# Fitting a helical minibinder to a DUF5072 domain-containing protein

This site on a DUF5072 domain-containing protein posed a mixed chemical problem. Its strands displayed phenylalanines close to negatively charged glutamates, while a neighbouring loop offered valines, asparagines and exposed backbone. A binder had to cover the greasy surfaces without stripping polar groups of water and leaving them unpartnered.

Target sequence: MLKKLSILDMHVALKNKIEANTHLKCIDNVGVNEPSPFTFLEIVGMTEKNTKTMYVDEYIIHVHVISEPSNSSIGHYANISSVQEALTEYIRLPDGFELFKQASSGLISNYIEKETNERHAVLGFIFNVSYGFKIKI

Starting minibinder, 63 residues long: QPSPRQEKRLRLFRENLERPARRAEPEFARELLEIAAEVTLENYEEMVARLRRIEERMRRAAQ

Predicted structure:
């Protein structure tokens, strides 16, 4: 029986990559007093995208980037760029799973939170993960 | 009263539960939504601990 990659394993792989390649923490559970800057992941969806030869799941991921209050956007765009660059690199998954396609869906939103003056961006990504090969007669 | 930062963090916490709950098995979805509805500044650490236990159960159920 084919075993699918767990949502949690996908989350951990992405978190580790972001934290390894940027200066930003990637936080699973944001504390009520967590200071900016930080990131967190949102797994928006997972759909089956099997090919003729492979079992494939497609993950739609949002990465939220929250940056310190600033009169300038320069630091925030540096944070955005570092996350985008980090997620162009190879991302190792547990044995039996291969991330064979990763693409940016772009900057989905970018705003200044009125009450905190923190800058908040949402970056979109699509990852295709193979988890087995189809058996042919 | 929560500060503006704390209020944003509570809102992020709730949103991060509500969206995944739409995809979760019904038992887990209900538990996640209960946390989102109940969380306050005062019980935040308790709700995080409760969430961690649910996530561990979800991980084991997927094996």
């Amino acid at each position: 029986m084919l075993k699918k990659l767990s949502i949690l394993d996908m989350h951990v792989a992405l978190k580790n990559k972001i934290e390894a390649n940027t200066h930003l923490k990637c936080i699973d559970n944001v504390g009520v007093n967590e200071p900016s800057p930080f990131t967190f992941l949102e797994i928006v969806g997972m759909t089956e995208k099997n090919t003729k030869t492979m079992y494939v799941d497609e993950y739609i991921i949002h990465v939220h980037v929250i940056s310190e209050p600033s009169n300038s956007s320069i630091g925030h765009y540096a944070n955005i760029s570092s996350v985008q660059e980090a997620l162009t690199e190879y991302i190792r998954l547990p044995d039996g799973f291969e991330l064979f396609k990763q693409a940016s869906s772009g900057l989905i939103s970018n705003y200044i939170e009125k009450e905190t003056n923190e800058r908040h961006a949402v970056l979109g990504f699509i990852f295709n993960v193979s988890y087995g090969f189809k058996i042919k007669i | 009263q929560p500060s503006p930062r704390q209020e944003k963090r509570l809102r992020l916490f709730r949103e991060n539960l509500e969206r995944p709950a739409r995809r979760a098995e019904p038992e887990f979805a209900r538990e996640l939504l209960e946390i989102a509805a109940e969380v306050t500044l005062e019980n935040y650490e308790e709700m995080v601990a409760r969430l961690r236990r649910i996530e561990e159960r979800m991980r084991r159920a997927a094996q």

Each candidate was built from, and compared with, the best design available at that point, called the parent sequence. All structures and binding effects described here came from computation, and none was measured.

## The third helix and the start of the first

Put simply, L51K made the binder stick to the target more tightly in the prediction. Leu51, on the binder's third helix, had only grazed target Asn29, whereas lysine formed a hydrogen bond with it. An amide side chain can accept a hydrogen bond that leucine cannot supply, which plausibly explained the gain. The candidate improved even though binder Arg5 lost its salt bridge to target Glu118, and it became the parent sequence.

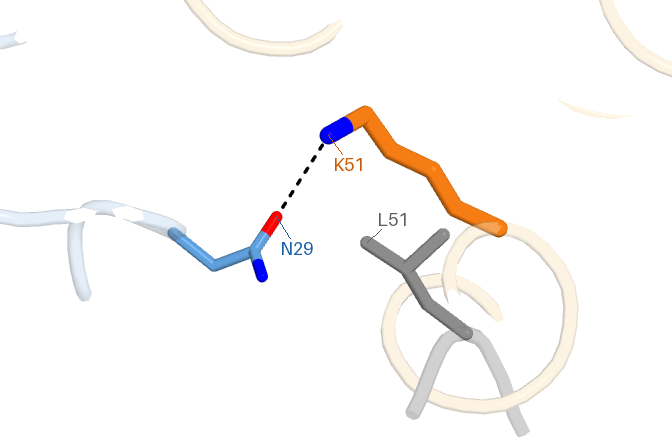
L51K beside target Asn29, with the old side chain in gray, the new one in orange and the target in blue. These views use one predicted model apiece and draw its polar contacts as dashes; the text counts only contacts that most of the models share.

The P4L variant was assessed, and the computed verdict was severely detrimental. Pro4, at the start of the binder's first helix, had rested against target Glu115, but with leucine the binder could not be placed reliably. Proline restricts the backbone and often suits a helix's first turn, so its contribution may have been partly structural. The change was dropped.

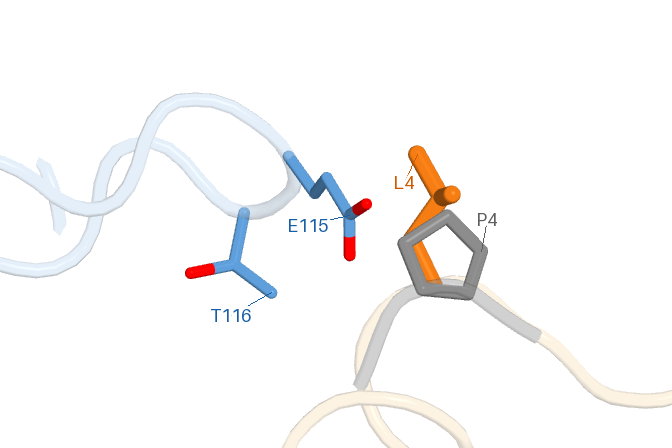
P4L with target Glu115 and Thr116.

## Along the first helix and across to the third

According to the model, L10I, L12E and R23V together probably lowered affinity for the target. All three lay on the first helix. Ile10 settled more closely against target Val32, while Val23 traded a hydrogen bond to the backbone of target Val44 for packing against Gly45 and Met46. Glu12 still lay against target Phe40, but put a charge where leucine had offered hydrocarbon. That mismatch was a reasonable suspect, although the combined changes prevented assigning blame. None was kept.

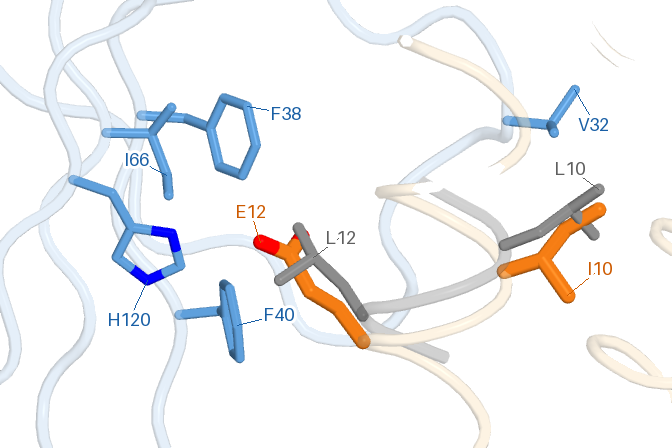
L12E and L10I among target Val32, Phe38, Phe40, Ile66 and His120.

The binder was next modified through E7Q, R23G and V48L, and its predicted affinity fell. On the first helix, Gln7 brushed target Glu115, where glutamate had made no lasting contact, and Gly23 gave up the hydrogen bond to target Val44. On the third helix, Leu48 leaned on target Asn29 just as valine had. Binder Arg9 also lost its packing against target Gly31. No single cause could be isolated, and the parent sequence stayed.

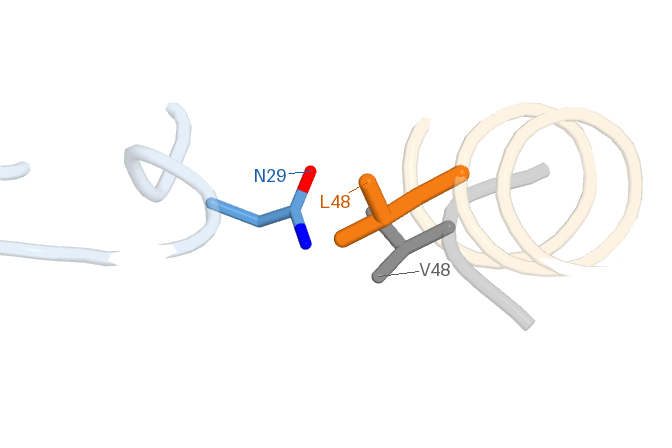
V48L next to target Asn29.

For the variant combining N16A, L41Y and R52V, the computed binding affinity improved. The new side chains made only glancing contacts: Ala16 on the first helix with target Glu42, Tyr41 in a loop with target Val32, and Val52 on the third helix with target Asn29. Previously, Asn16 had skimmed target Phe40, Leu41 had packed against Val32, and Arg52 had brushed target Asp28 and Asn29.

Elsewhere, binder Lys8 gained a hydrogen bond to target Tyr111, while binder Arg9 again left target Gly31. The benefit may therefore have been indirect. All three changes entered the parent sequence together.

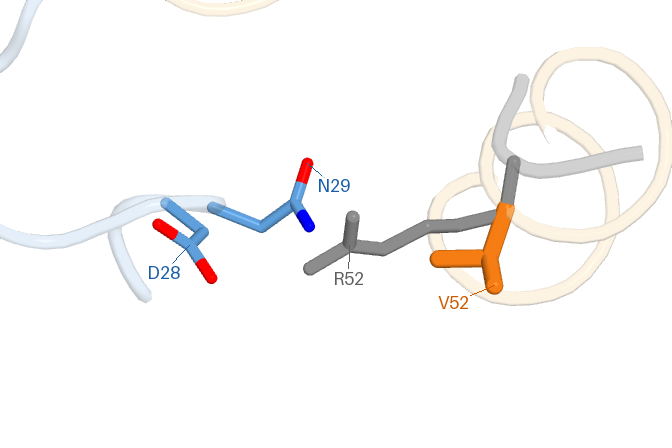
R52V near target Asp28 and Asn29.

## The margins of the interface

The F13Y variant was predicted to bind the target less avidly than the parent sequence. Either ring at this first-helix position only grazed target Asn29, so the added hydroxyl found no hydrogen bond across the interface. Binder Arg5 also lost its packing against target Pro35, perhaps reflecting a small disturbance of the helix. Phe13 was retained.

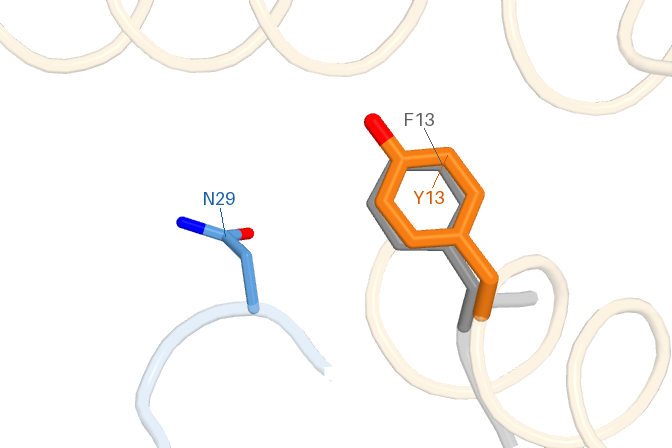
F13Y beside target Asn29.

In plain terms, R23G left the modelled binder sticking to the target about as before. Arg23 had lain against target Gly45 in this parent sequence, and glycine made no persistent contact. That packing thus appeared dispensable, a caution against blaming R23G for the earlier combined loss. With nothing gained, arginine stayed.

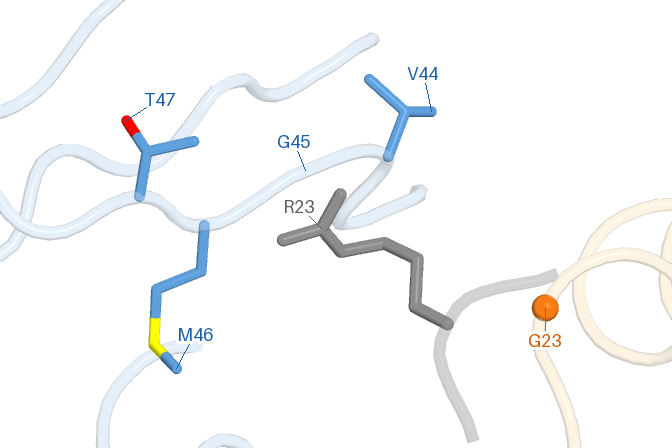
R23G opposite target Val44, Gly45, Met46 and Thr47.

When the P20L variant was evaluated, the predicted verdict was beneficial. Neither residue at this first-helix position held any contact with the target, but nearby binder Arg23 gained a hydrogen bond to the backbone of target Ile43. Proline within a helix interrupts backbone hydrogen bonding, so leucine may have made this segment more regular and positioned its neighbours better. The same substitution had been costly at position 4, showing how much location mattered. Leu20 was carried forward.

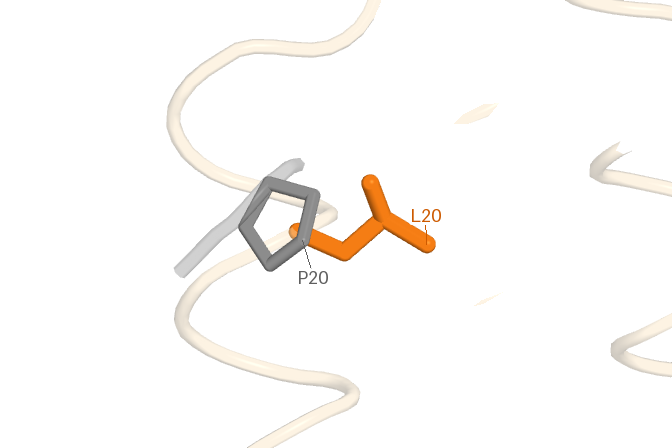
P20L, with no target residue near enough to be drawn.

## The target's hydrophobic side chains

Per the model, L10F probably reduced affinity for the target. Leu10 on the first helix had lightly touched target Val32, and the larger ring lost even that. Binder Arg5 regained its salt bridge to target Glu118 but left Asn33 and Pro35, while binder Arg9 picked up target Val30. This rearrangement along the target's loop was apparently a poor trade, and Leu10 stayed.

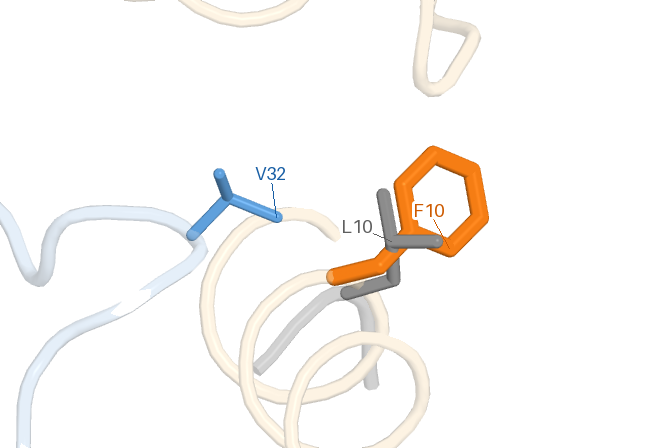
L10F near target Val32.

With L12I the binder was altered again, and its computed affinity fell sharply. Leu12 had packed against both Phe38 and Phe40 of the target, whereas isoleucine reached only Phe40. The two side chains are equal in size, but isoleucine branches closer to the backbone, suggesting that this aromatic patch selected for shape as well as greasiness. New contacts from binder Arg9 and Tyr44 to target Val30 did not compensate, and leucine was kept.

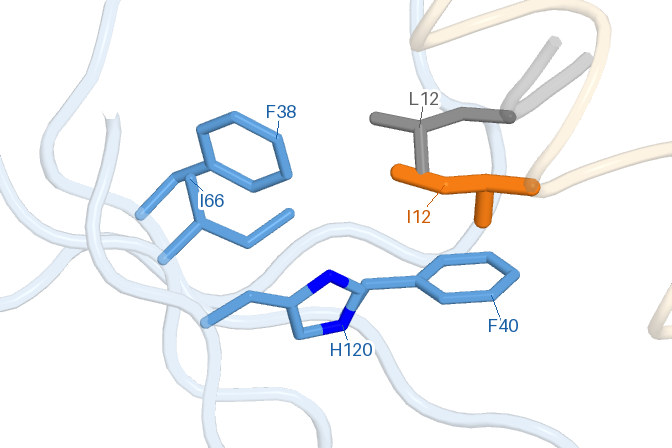
L12I facing target Phe38, Phe40, Ile66 and His120.

For the Y41L variant, the predicted binding affinity held steady. Restoring the original leucine in the binder's loop turned a light touch on target Val32 back into packing, with no evident benefit. Tyrosine therefore seemed unnecessary for maintaining the earlier three-change gain, although it remained in the parent sequence.

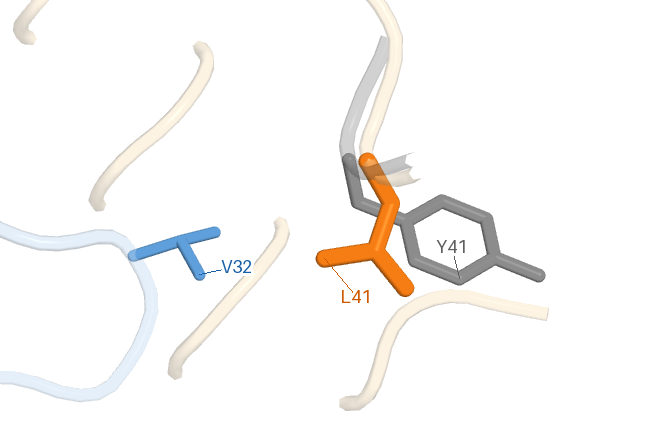
Y41L beside target Val32.

## The rim near target Glu115 and Asn29

The candidate carrying P4N, V52T and R59W was expected to bind less avidly than the parent sequence. Asn4 kept the packing against target Glu115 and added a hydrogen bond to its backbone. On the third helix, Thr52 skimmed target Asn29 as valine had, and Trp59 lay against target Ile7 where arginine had met Leu8. Binder Arg23 and Tyr44 also gained packing. These contacts did not explain the decline, and all three changes were discarded.

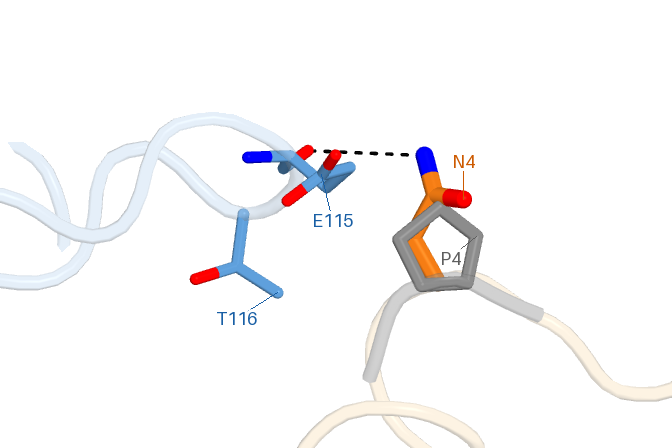
P4N with target Glu115 and Thr116.

Simply put, E7N left the binder's predicted grip much as it was. Glu7 on the first helix had sat near the like charge of target Glu115, and neutral asparagine merely brushed that residue. Removing the repulsion may have mattered little because water screens exposed charges well. Glu7 remained.

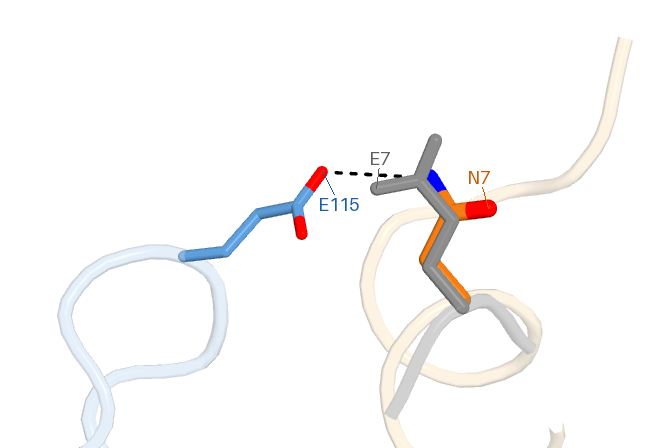
E7N next to target Glu115.

The computed verdict on the V52L variant was detrimental. Both side chains made only marginal contact with target Asn29 from the third helix, so the interface offered no explanation for the difference. The parent sequence kept valine.

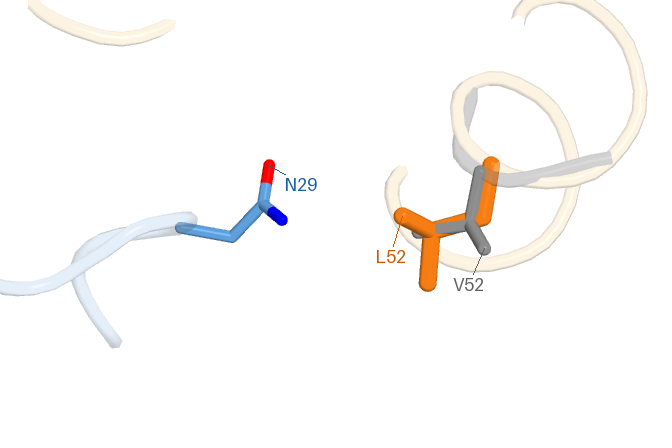
V52L near target Asn29.

## The target's loop backbone and acidic cluster

By the model's account, Y44R probably lowered affinity a great deal. Tyr44 on the third helix had hydrogen-bonded to the backbone of target Val30 while covering Gly31 and Val32. Arginine scarcely reached Gly31, and binder Arg5 and Gln6 also lost contacts with that loop. A rigid ring with a polar tip seemed to suit this exposed backbone better than a flexible, charged chain. Contacts gained by binder Lys8 and Leu12 did not rescue the candidate, which was set aside.

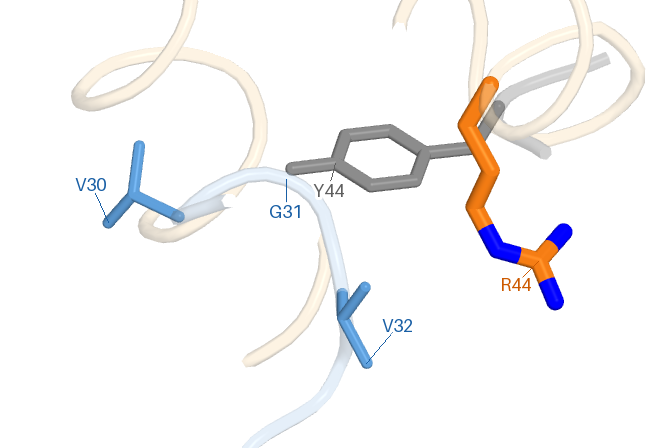
Y44R against target Val30, Gly31 and Val32.

The binder was then changed through R9K, and its predicted affinity dropped steeply. Arg9 on the first helix had packed against target Val32 and Phe38, hydrogen-bonded to the backbone of Glu34 and formed a salt bridge with Glu118. With lysine, no dependable binding arrangement emerged. Because the charge was conserved, arginine's longer reach and flat guanidinium group, able to engage several partners, were probably what mattered. Arg9 stayed.

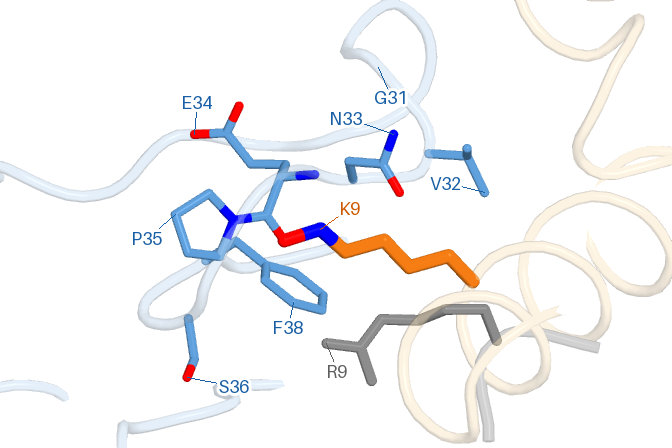
R9K with the target loop from Gly31 to Ser36 and target Phe38.

For the variant with Q6Y, K8Q and R19K, all on the first helix, the modelled binding affinity declined greatly. Tyr6 lost glutamine's packing against target Val32 and its hydrogen bond to Asn33. Gln8 hydrogen-bonded to target Glu113 and Glu118, but surrendered lysine's salt bridge to Glu113 and its hydrogen bonds to Tyr111 and His120. Lys19 kept the salt bridge to target Glu42 without arginine's packing.

The whole binder also shifted, and its Leu12 came away from target Phe38. Losing well-matched polar contacts may have unseated it, but no individual change could be blamed, and none was adopted.

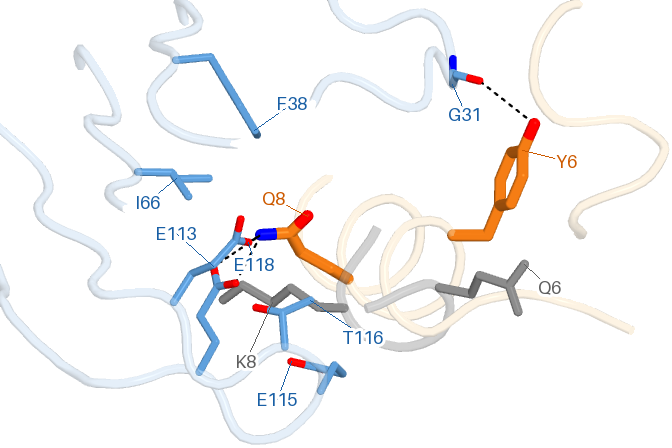
K8Q and Q6Y among target residues including Gly31, Phe38, Glu113, Glu115 and Glu118.

The R5W variant was predicted to bind far less avidly than the parent sequence. Arg5, early in the first helix, had lain along target Asn33 and Pro35, and with tryptophan the binder's placement became uncertain. The bulky ring may have been unable to follow the loop as a flexible side chain could, though no reliable structure was available to show this. The change was rejected.

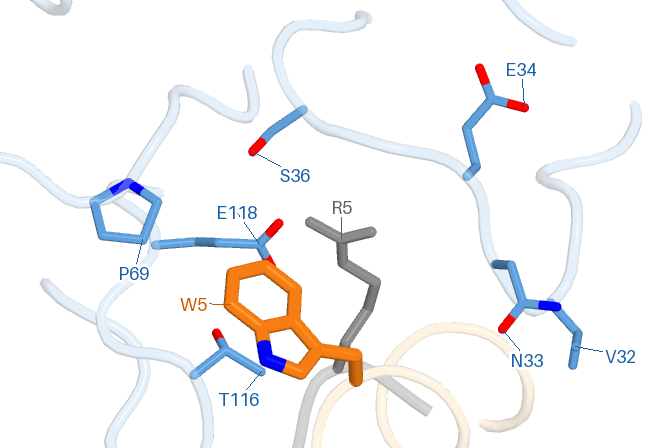
R5W near target residues including Val32, Asn33, Glu34 and Glu118.

## The interface as a whole

The best design was the parent sequence established by P20L, which also carried N16A, L41Y, L51K and R52V. It was predicted to bind far better than the starting design, and its interface was modelled with confidence.

Final sequence: QPSPRQEKRLRLFREALERLARRAEPEFARELLEIAAEVTYENYEEMVARKVRIEERMRRAAQ

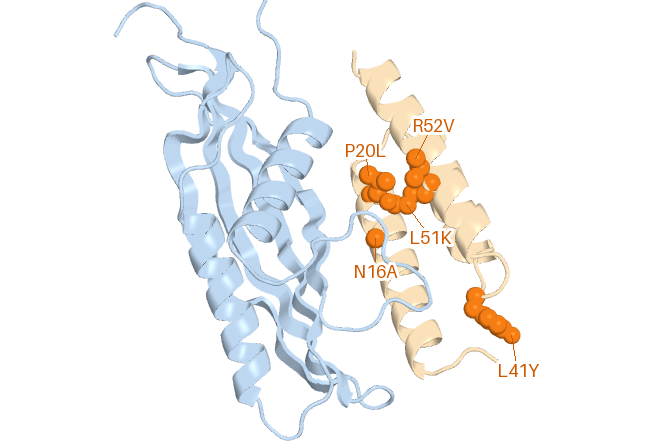
The whole final complex, with the target in pale blue, the binder in pale orange and side chains that differ from the start as orange spheres.

The predictions favored a binder anchored by Arg9 between the target's loop and Glu118, Leu12 across target Phe38 and Phe40, and Tyr44 along the target's Val30 to Val32 stretch, with Pro4 and Arg5 preserved at the start of the first helix. Binder Gln6 supplied an amide partner for target Asn33, while binder Lys8, Arg11 and Arg19 met target glutamates with positive charge, although none of these four was tested alone.

Around that core, the predictions favored a hydrogen-bond donor at binder position 51, leucine over proline at 20, and valine over leucine at 52. Positions 7, 23 and 41 tolerated the single changes tried. The changes to avoid were larger aromatic side chains at 5, 10 and 13, and replacements at the anchors, where even preserving charge or size did not preserve predicted affinity.